Nanobody variants against an Actinomycetes N-acetyltransferase

The target is an N-acetyltransferase from Actinomycetes, or possibly one domain of it.

Target sequence: MNVQKNDDRGSYDAVVDGQVVGMIVYHRPRGDHRITLTHTIVDPAYRGRGIAARLVRHALDDIREQHLTVTNYCTFVADYIADHPEYRQLIDHRFPGHATVPDRPPREHPDDDARAVPDRG

Starting nanobody, numbered sequentially along the chain: QLQLVESGGGLVQAGGSMRLSCAASGTEIYFGEGWHRQAPGKQRELVAKIVFGGQDYDDSVKGRFTISRDNTKNTVYLQMNSLKVEDTAVYYCAAIVRNYYIEIYWGQGTQVTVSS

Here is the predicted structure of the unmutated complex.
């Protein structure tokens, strides 16, 4: 699995065998230091492989490396940050988004794609 | 290819109501739908989205706006009540689908103007 950033679409794409099987949709106007995450999706046929967690990790690492802050509307991203508190500092202080990071201890289990995804079909 | 067509926008007085529709032409499986808006000089922002088992809303519209889906018409709605001048924007629907791979489609947008 490979994660690629698609600036034309505004997404981070998880690619398996040349196919996009997961994505994080974002908005970031040119020159803005704040990125807005709106959807986190993994194809149901590819769930249970840790794809969503790897996708979010890659996106948050890239965002941190670019010195951006995050406005977050994705519940999966919020749950991921609850389990990986080193990313909490990325959440924008003025515009955090409404998917707030839960106030709980980090879980010990592998991350899973069980939140802000679409209906099962 | 999937086509998303927004309708229902226009001019409305503050305190009024309006319903936006987003009709999808196609048979693709939907993974997520949402309404976004972009006011002049502002960043496009998420207004509401449908997720499995529920709906999510931006705090600025919570309690005033309702997102819903009619599966028989393959249409997503945004019911907007108690409209404020600050709600003035171009409203876009988005759908995330699988057609061999995951894709996101955007509508062309519909203008909503709230006058005082």
């Amino acid at each position: 699995m490979n994660v690629q950033k698609n600036d034309d679409r505004g997404s981070y794409d998880a690619v398996v065998d040349g196919q996009v099987v997961g994505m994080i949709v974002y908005h970031r106007p040119r020159g803005d230091h704040r990125i807005t995450l709106t959807h986190t999706i993994v194809d149901p046929a590819y769930r249970g492989r840790g794809i969503a967690a790897r996708l979010v990790r890659h996106a948050l690492d890239d965002i941190r490396e670019q010195h951006l802050t995050v406005t977050n509307y994705c519940t999966f991203v919020a749950d991921y940050i609850a389990d990986h508190p080193e990313y909490r500092q990325l959440i924008d202080h003025r515009f955090p988004g409404h998917a707030t990071v839960p106030d709980r201890p980090p879980r010990e289990h592998p991350d899973d794609d069980a939140r802000a995804v679409p209906d099962r079909g | 290819q999937l086509q998303l067509v927004e309708s229902g926008g226009g001019l409305v007085q503050a305190g009024g109501s309006m319903r936006l529709s987003c009709a999808a032409s196609g048979t693709e499986i939907y993974f997520g739908e949402g309404w976004h808006r972009q006011a002049p000089g502002k960043q496009r922002e998420l207004v509401a989205k449908i997720v499995f088992g529920g709906q999510d809303y931006d705090d600025s519209v919570k309690g005033r706006f309702t997102i819903s889906r009619d599966n028989t018409k393959n249409t997503v709605y945004l019911q907007m009540n108690s409209l404020k001048v600050e709600d003035t924007a171009v409203y876009y629907c988005a759908a995330i689908v699988r057609n061999y791979y995951i894709e996101i489609y955007w509508g062309q947008g519909t203008q909503v103007t709230v006058s005082s």

All structures and binding effects described here are computed predictions, not measurements.

1. What happens when the binder's Phe31 changes to Val, Phe52 to Leu and Ile104 to Glu? Prediction: The swaps are expected to impair binding. They remove aromatic rings from the CDR1 and CDR2 loops and add a charge to CDR3. Neither version can be placed reliably on the target, so contacts offer no explanation. The starting design remains the parent sequence.

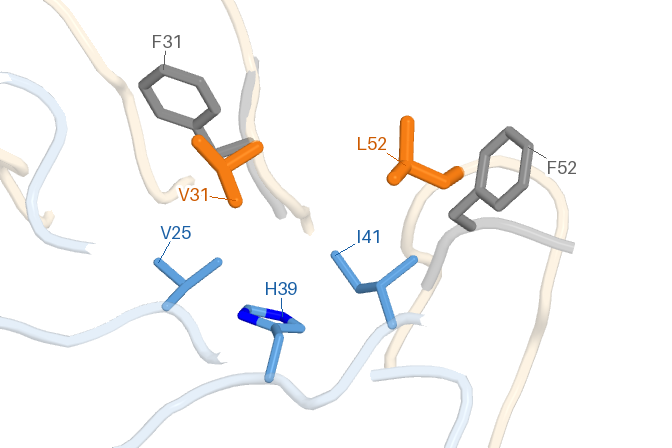
Binder Phe52 to Leu and Phe31 to Val with target Val25, His39 and Ile41, the parent overlaid on the variant's pose, with old side chains gray, new ones orange and target residues blue. Each close-up shows one of several predicted models, with close polar atoms joined by dashes; the text counts only contacts that most of the models share.

2. How does the binder fare with Val51 to Gly and Asp56 to Met, both in CDR2? Prediction: This pair is predicted to improve binding greatly, and the variant becomes the parent sequence. The nanobody now has a well-defined position, with Met56 against target Tyr73 and Gly51 making no lasting contact. Methionine plausibly suits an aromatic neighbor better than aspartate does, but the two swaps share the credit.

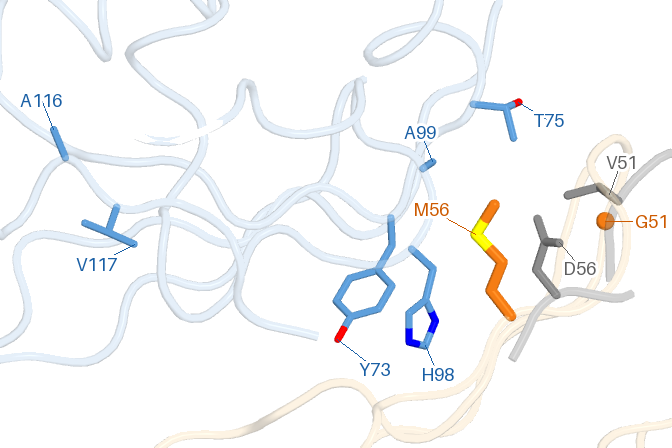
Binder Asp56 to Met and Val51 to Gly with target Tyr73, Thr75, His98 and Ala99.

3. What do Ile96 to Thr and Ile104 to Arg do in the binder's CDR3? Prediction: They are expected to impair binding severely and are dropped. In the parent, Ile96 rests against target His39 and Ile41, and Ile104 against target Arg9, Met23 and Val25. The variant has no dependable placement. Both swaps make nonpolar contact points more polar, and the new arginine may also repel target Arg9.

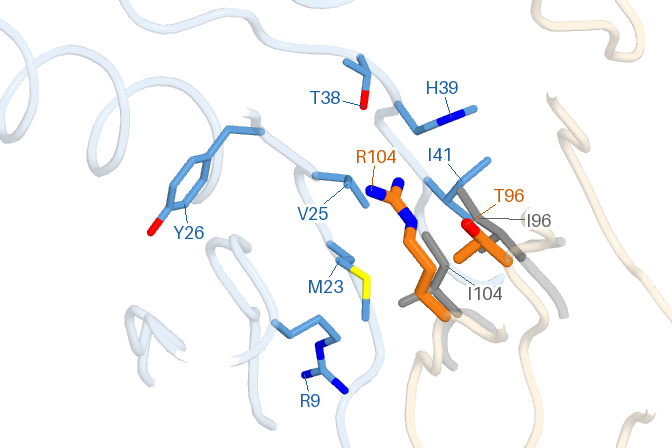
Binder Ile104 to Arg and Ile96 to Thr, overlaid on the parent's pose, with target Arg9, Met23, Val25, His39 and Ile41.

4. What follows from Tyr57 to Arg in CDR2 with Arg98 to Lys in CDR3? Prediction: Modelled binding is strongly impaired, so the parent stays. Binder Tyr57 had a backbone hydrogen bond with target His98, while Arg98 lay against target Asp43 and formed a salt bridge with it. No trustworthy complex emerges afterward. Lysine keeps the charge but may lack arginine's reach and hydrogen-bonding geometry, although either swap could be responsible.

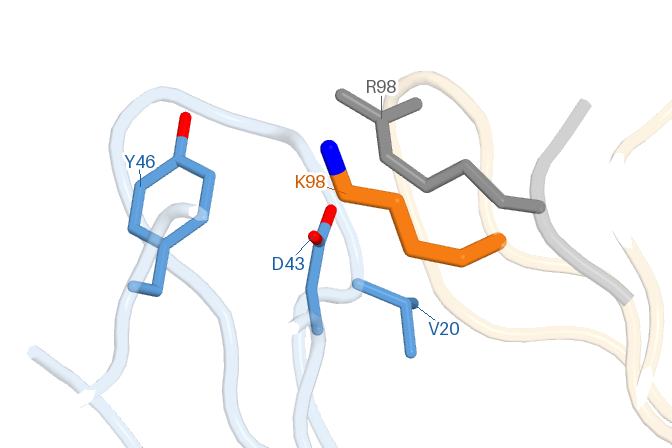
Binder Arg98 to Lys, overlaid on the parent's pose, with target Val20, Asp43 and Tyr46.

5. What does Ile102 to Asp in CDR3 do alone? Prediction: It is predicted to impair binding severely and is not kept. Binder Ile102 forms a backbone-to-backbone hydrogen bond with target Val20 and nestles among target Val20, Val21, Met23, Ile41 and Asp43. With aspartate, the binder's position becomes uncertain. The likely cost is a negative charge on a mostly hydrophobic strand surface, beside another acid.

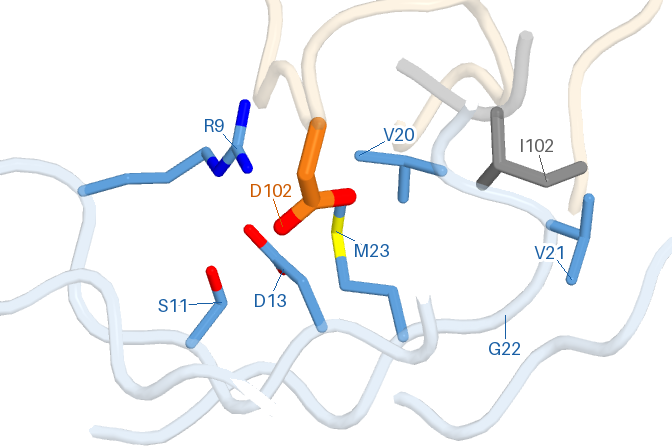
Binder Ile102 to Asp, overlaid on the parent's pose, with target Val20, Val21, Gly22 and Met23.

6. What if Met56 to Asp in CDR2 accompanies Ile102 to Asp? Prediction: Computed binding is again greatly impaired, and the parent stands. The swaps replace the side chains that met target Tyr73 and the patch around target Val21, and no reliable arrangement remains. Because Asp102 is so damaging alone, this step says little about position 56.

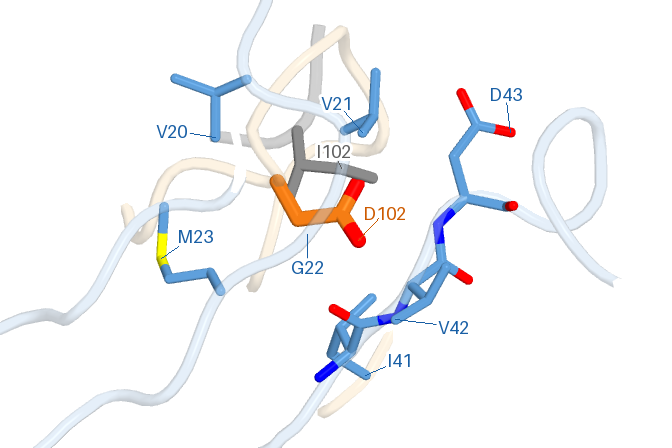
Binder Ile102 to Asp, overlaid on the parent's pose, with target Val21, Met23, Ile41 and Asp43.

7. How do Lys49 to Leu in CDR2, and Ile96 to Leu and Ile104 to Glu in CDR3, act together? Prediction: They are expected to impair binding sharply, and none is retained. Binder Lys49 had hydrogen-bonded to the backbone of target Thr38 and Tyr73 while lying against His39 and Tyr73. A leucine side chain cannot make those bonds, and Glu104 would bring charge toward target Met23 and Val25. The variant cannot be positioned with confidence, and the individual effects are unresolved.

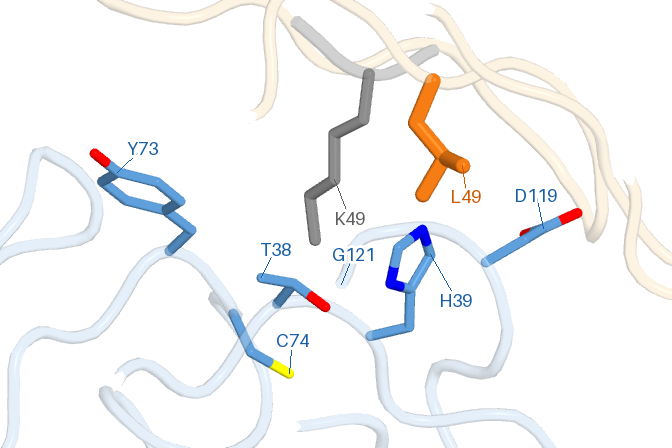
Binder Lys49 to Leu with target Thr38, His39, Tyr73 and Cys74.

8. What is the effect of Arg98 to Val in CDR3? Prediction: This swap is predicted to impair binding greatly, so Arg98 stays. Short, uncharged valine cannot reproduce the salt bridge with target Asp43, and the binder loses its well-defined position. That charge pair appears to be an important anchor.

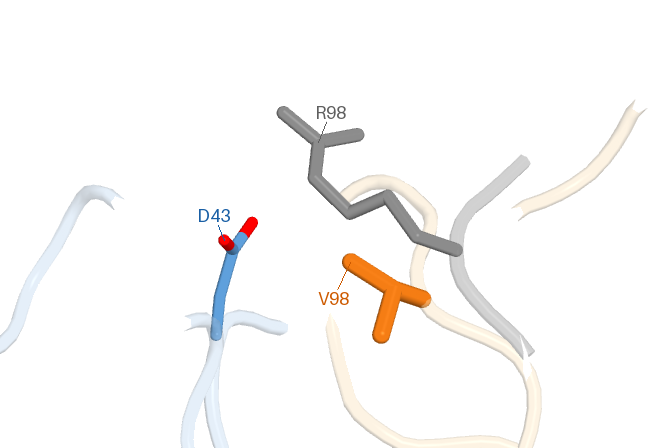
Binder Arg98 to Val, overlaid on the parent's pose, with target Asp43.

9. What comes of Tyr101 to Gly in CDR3? Prediction: The swap is expected to improve binding and enters the parent sequence. Tyrosine leaned on target Gln19 and Val20, which glycine only grazes. Binder Ile102 gains contact with target Val42 and binder Phe52 with target Pro118, while Arg98 loses its packing against target Asp43 but keeps the salt bridge. A small, flexible residue may let the loop settle better around Ile102.

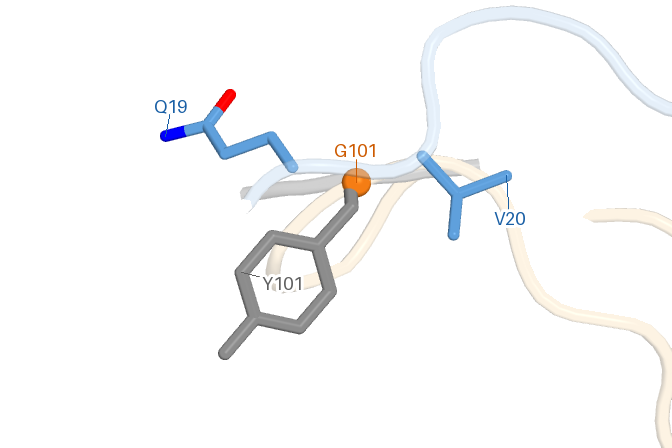
Binder Tyr101 to Gly with target Gln19 and Val20.

10. How does the binder respond to Phe31 to Val and Gly32 to Ile in CDR1? Prediction: Modelled binding is heavily impaired, and both swaps are dropped. Phe31 sat against target Ile41 and Pro44, whereas Val31 only brushes target His39 and Arg115. Position 32 makes no lasting contact either way. The binder shifts, and its framework His36 loses hydrogen bonds to target His27 and His39, along with its packing against His27. The missing ring, the added bulk at 32, or both may unseat it.

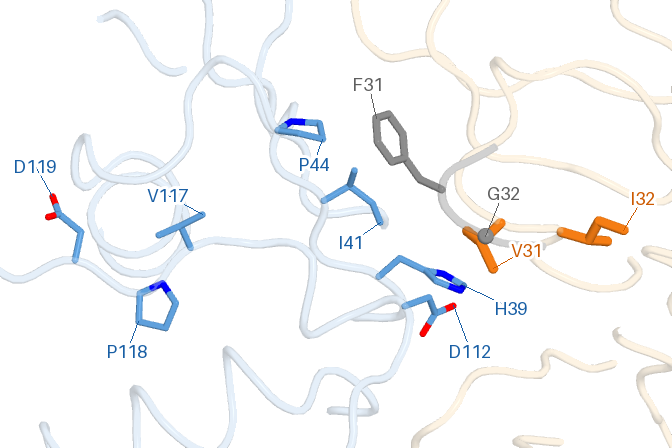
Binder Phe31 to Val and Gly32 to Ile with target His39, Ile41 and Pro44.

11. What results from Phe52 to Leu in CDR2 with Ile102 to Asp and Ile104 to Glu in CDR3? Prediction: The combination is predicted to impair binding severely, leaving the parent in place. Binder Phe52 had met target Arg115, Ala116 and Pro118, while the isoleucines covered the strand surface around target Met23. The variant finds no convincing placement. Two acids probably suit that surface poorly, consistent with step 5.

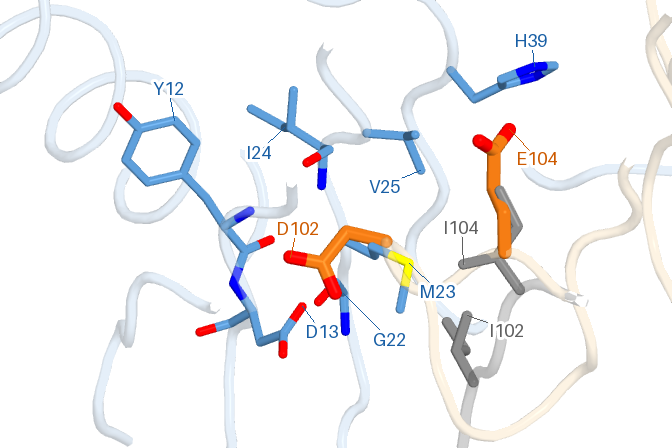
Binder Ile102 to Asp and Ile104 to Glu, overlaid on the parent's pose, with target Gly22, Met23 and Val25.

12. What happens with one swap in each binder loop: Ile29 to Thr, Gly51 to Asn and Tyr100 to Asn? Prediction: Together they are expected to improve binding, and all three join the parent sequence. Asn51 adds a hydrogen bond to the backbone of target Pro102. Position 29 still has no steady partner, and Asn100 skims only target Gln19, where tyrosine also skimmed Asp17 and Gly18. The binder shifts: its Leu46 meets target Thr38, its Met56 meets target Val101, and its Lys49 forms a salt bridge with target Asp103, while its Phe52 leaves target Pro118. No single swap can be credited.

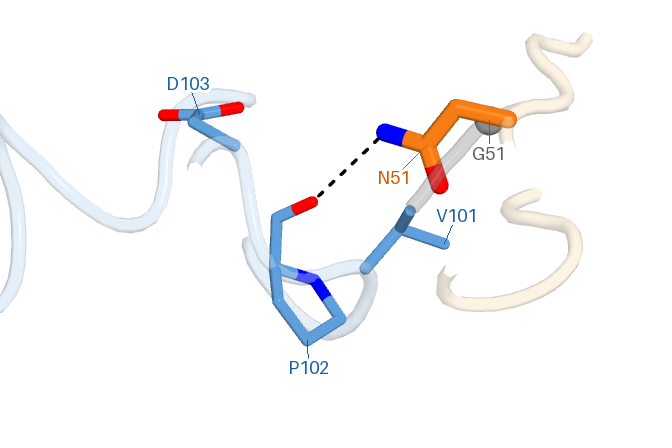
Binder Gly51 to Asn, the parent overlaid on the variant's pose, with target Val101, Pro102 and Asp103.

13. What about Gln55 to Met and Asp58 to Ile in CDR2, with Ile96 to Gln in CDR3? Prediction: These swaps are predicted to impair binding greatly and are discarded. In the parent, Gln55 lightly contacts target Val101, Asp58 hydrogen-bonds to target Tyr73, and Ile96 lies against target His39. The variant's placement is unreliable. Losing the hydrogen-bonding side chain at 58 or adding polarity at 96 could each contribute.

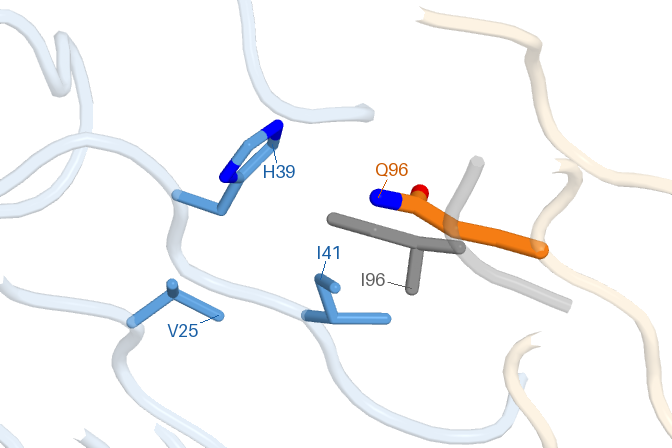
Binder Ile96 to Gln with target Val25, His39 and Ile41.

14. How does Arg98 to Val behave in the current parent's CDR3? Prediction: Computed binding is once more severely impaired, and arginine is retained. Its salt bridge to target Asp43 is unavailable to valine, and no dependable complex results. The gains since step 8 apparently cannot make up for that loss.

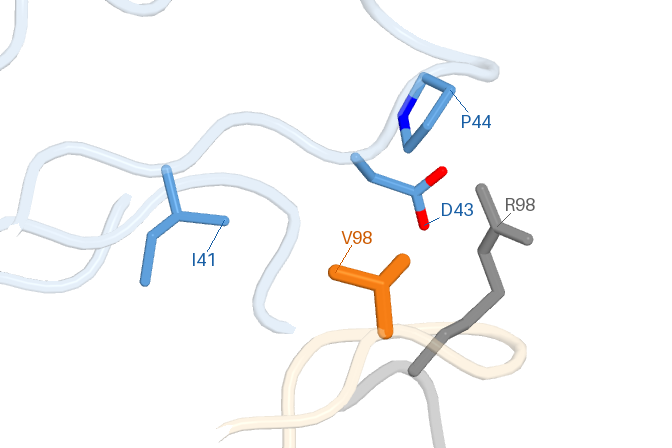
Binder Arg98 to Val with target Ile41, Asp43 and Pro44.

15. What do Glu33 to Thr and Gly34 to Asn do in CDR1? Prediction: They are expected to impair binding strongly, so neither is kept. Both original residues lightly touch target His39. Thr33 loses that contact, while Asn34 gains a hydrogen bond to it. However, binder His36 loses its own bond to His39, and binder Lys49 loses its bond to the backbone of target Tyr73. The new bond may come at the expense of a better existing network.

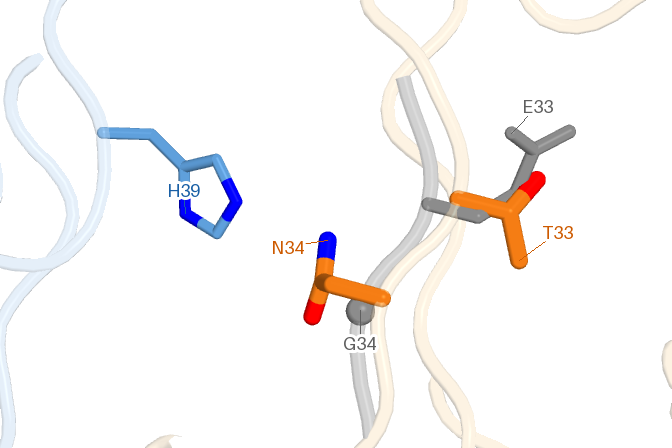
Binder Gly34 to Asn and Glu33 to Thr with target His39.

16. What is the effect of Gly101 to Pro in CDR3? Prediction: Proline is predicted to impair binding greatly, so glycine stays. It presses more closely on target Gln19 and Val20, yet binder His36 loses its hydrogen bond to target His39. Both tyrosine and proline make more contact here than glycine and fare worse, suggesting that small size or backbone freedom matters more than local packing.

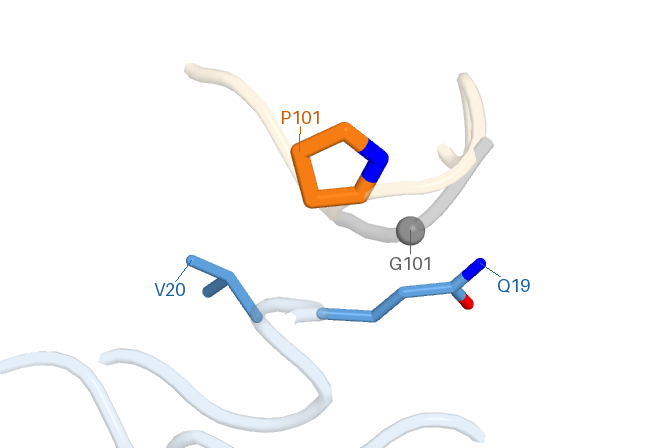
Binder Gly101 to Pro with target Gln19 and Val20.

17. What follows from Asn51 to Gly in CDR2? Prediction: Binding is expected to stay about the same, and the parent keeps Asn51. The hydrogen bond to target Pro102 disappears, as do binder Lys49's salt bridge with target Asp103 and binder Met56's contact with target Val101. Binder Phe31 gains contact with target Asp43. The lost interactions seem dispensable, so Asn51 alone is unlikely to explain step 12.

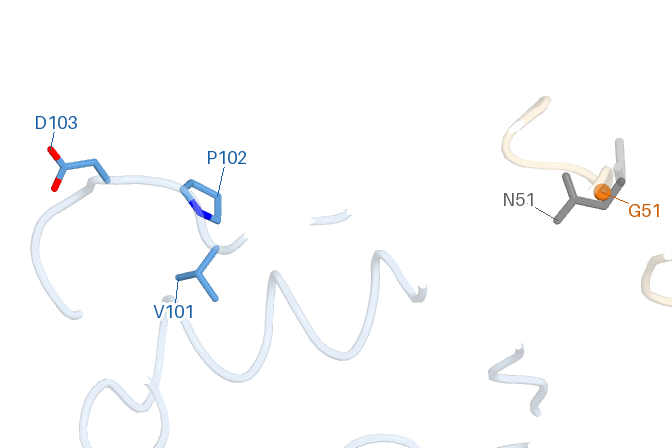
Binder Asn51 to Gly with target Val101, Pro102 and Asp103.

18. How does the binder fare with Gly54 to Asp in CDR2 and Ile96 to Leu in CDR3? Prediction: Modelled binding is essentially unchanged, and the parent is retained. Position 54 gives up a faint contact with target Val101. Leu96 keeps the contact with target His39 and adds Ile41, while binder Lys49 settles against target Tyr73. Leucine seems tolerated at 96, which points toward the other swaps in step 7, although that parent differed.

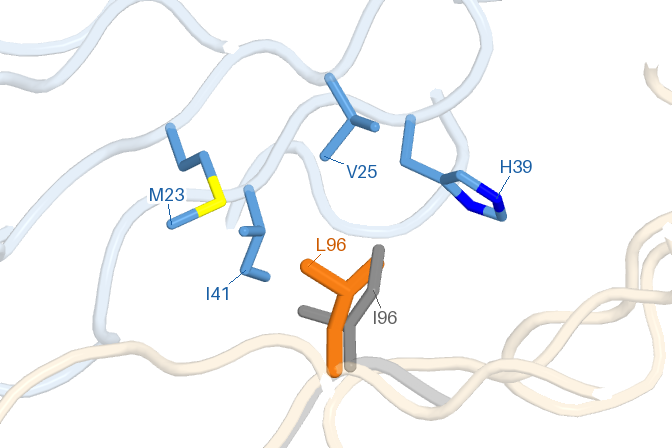
Binder Ile96 to Leu with target Met23, Val25, His39 and Ile41.

The best design overall is the parent sequence from step 12. It differs from the start by Ile29 to Thr, Val51 to Asn, Asp56 to Met, Tyr100 to Asn and Tyr101 to Gly. It is predicted to bind far better than the start, with a confidently modelled interface.

Final sequence: QLQLVESGGGLVQAGGSMRLSCAASGTETYFGEGWHRQAPGKQRELVAKINFGGQMYDDSVKGRFTISRDNTKNTVYLQMNSLKVEDTAVYYCAAIVRNNGIEIYWGQGTQVTVSS

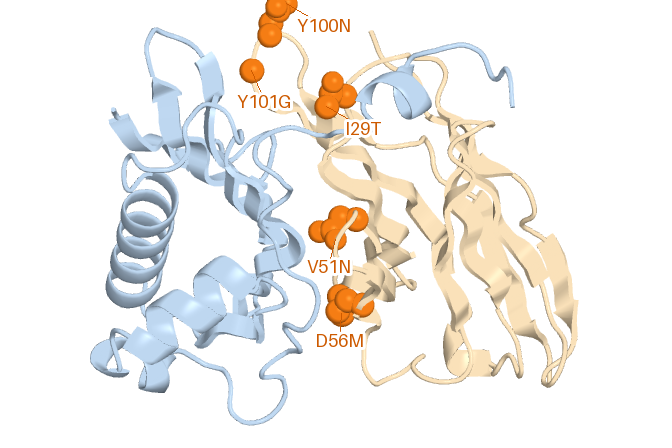
The whole final complex, with the target pale blue, the binder pale orange and side chains that differ from the start as orange spheres.

Against this target, the predictions favor a CDR3 that combines hydrophobic packing with well-placed charges. The clearest evidence, from single swaps, supports Ile102 on the strand surface around target Val21, Met23 and Ile41, Arg98 paired with target Asp43, and glycine at binder position 101. Combined swaps also support isoleucine at 104 beside target Met23 and Val25, and isoleucine or leucine at 96 against target His39. Binder Glu103 forms a salt bridge with target Arg9, though its importance is untested.

Outside CDR3, with less certainty about individual positions, the predictions favor aromatic Phe31 against target Ile41 and Pro44, and nonpolar Met56 against target Tyr73. They also favor keeping the hydrogen bonds from binder His36 to target His27 and His39, from binder Lys49 to the backbone of target Thr38 and Tyr73, and from binder Asp58 to target Tyr73. Binder position 51 accepts either glycine or asparagine.

The predictions argue against aspartate at binder position 102, valine at 98, and tyrosine or proline at 101. They also suggest avoiding charge at 104, polar residues at 96, and larger side chains in place of Gly32 or Gly34. An added contact seems to be worth little when the existing hydrogen bonds around target His39 are lost along with it.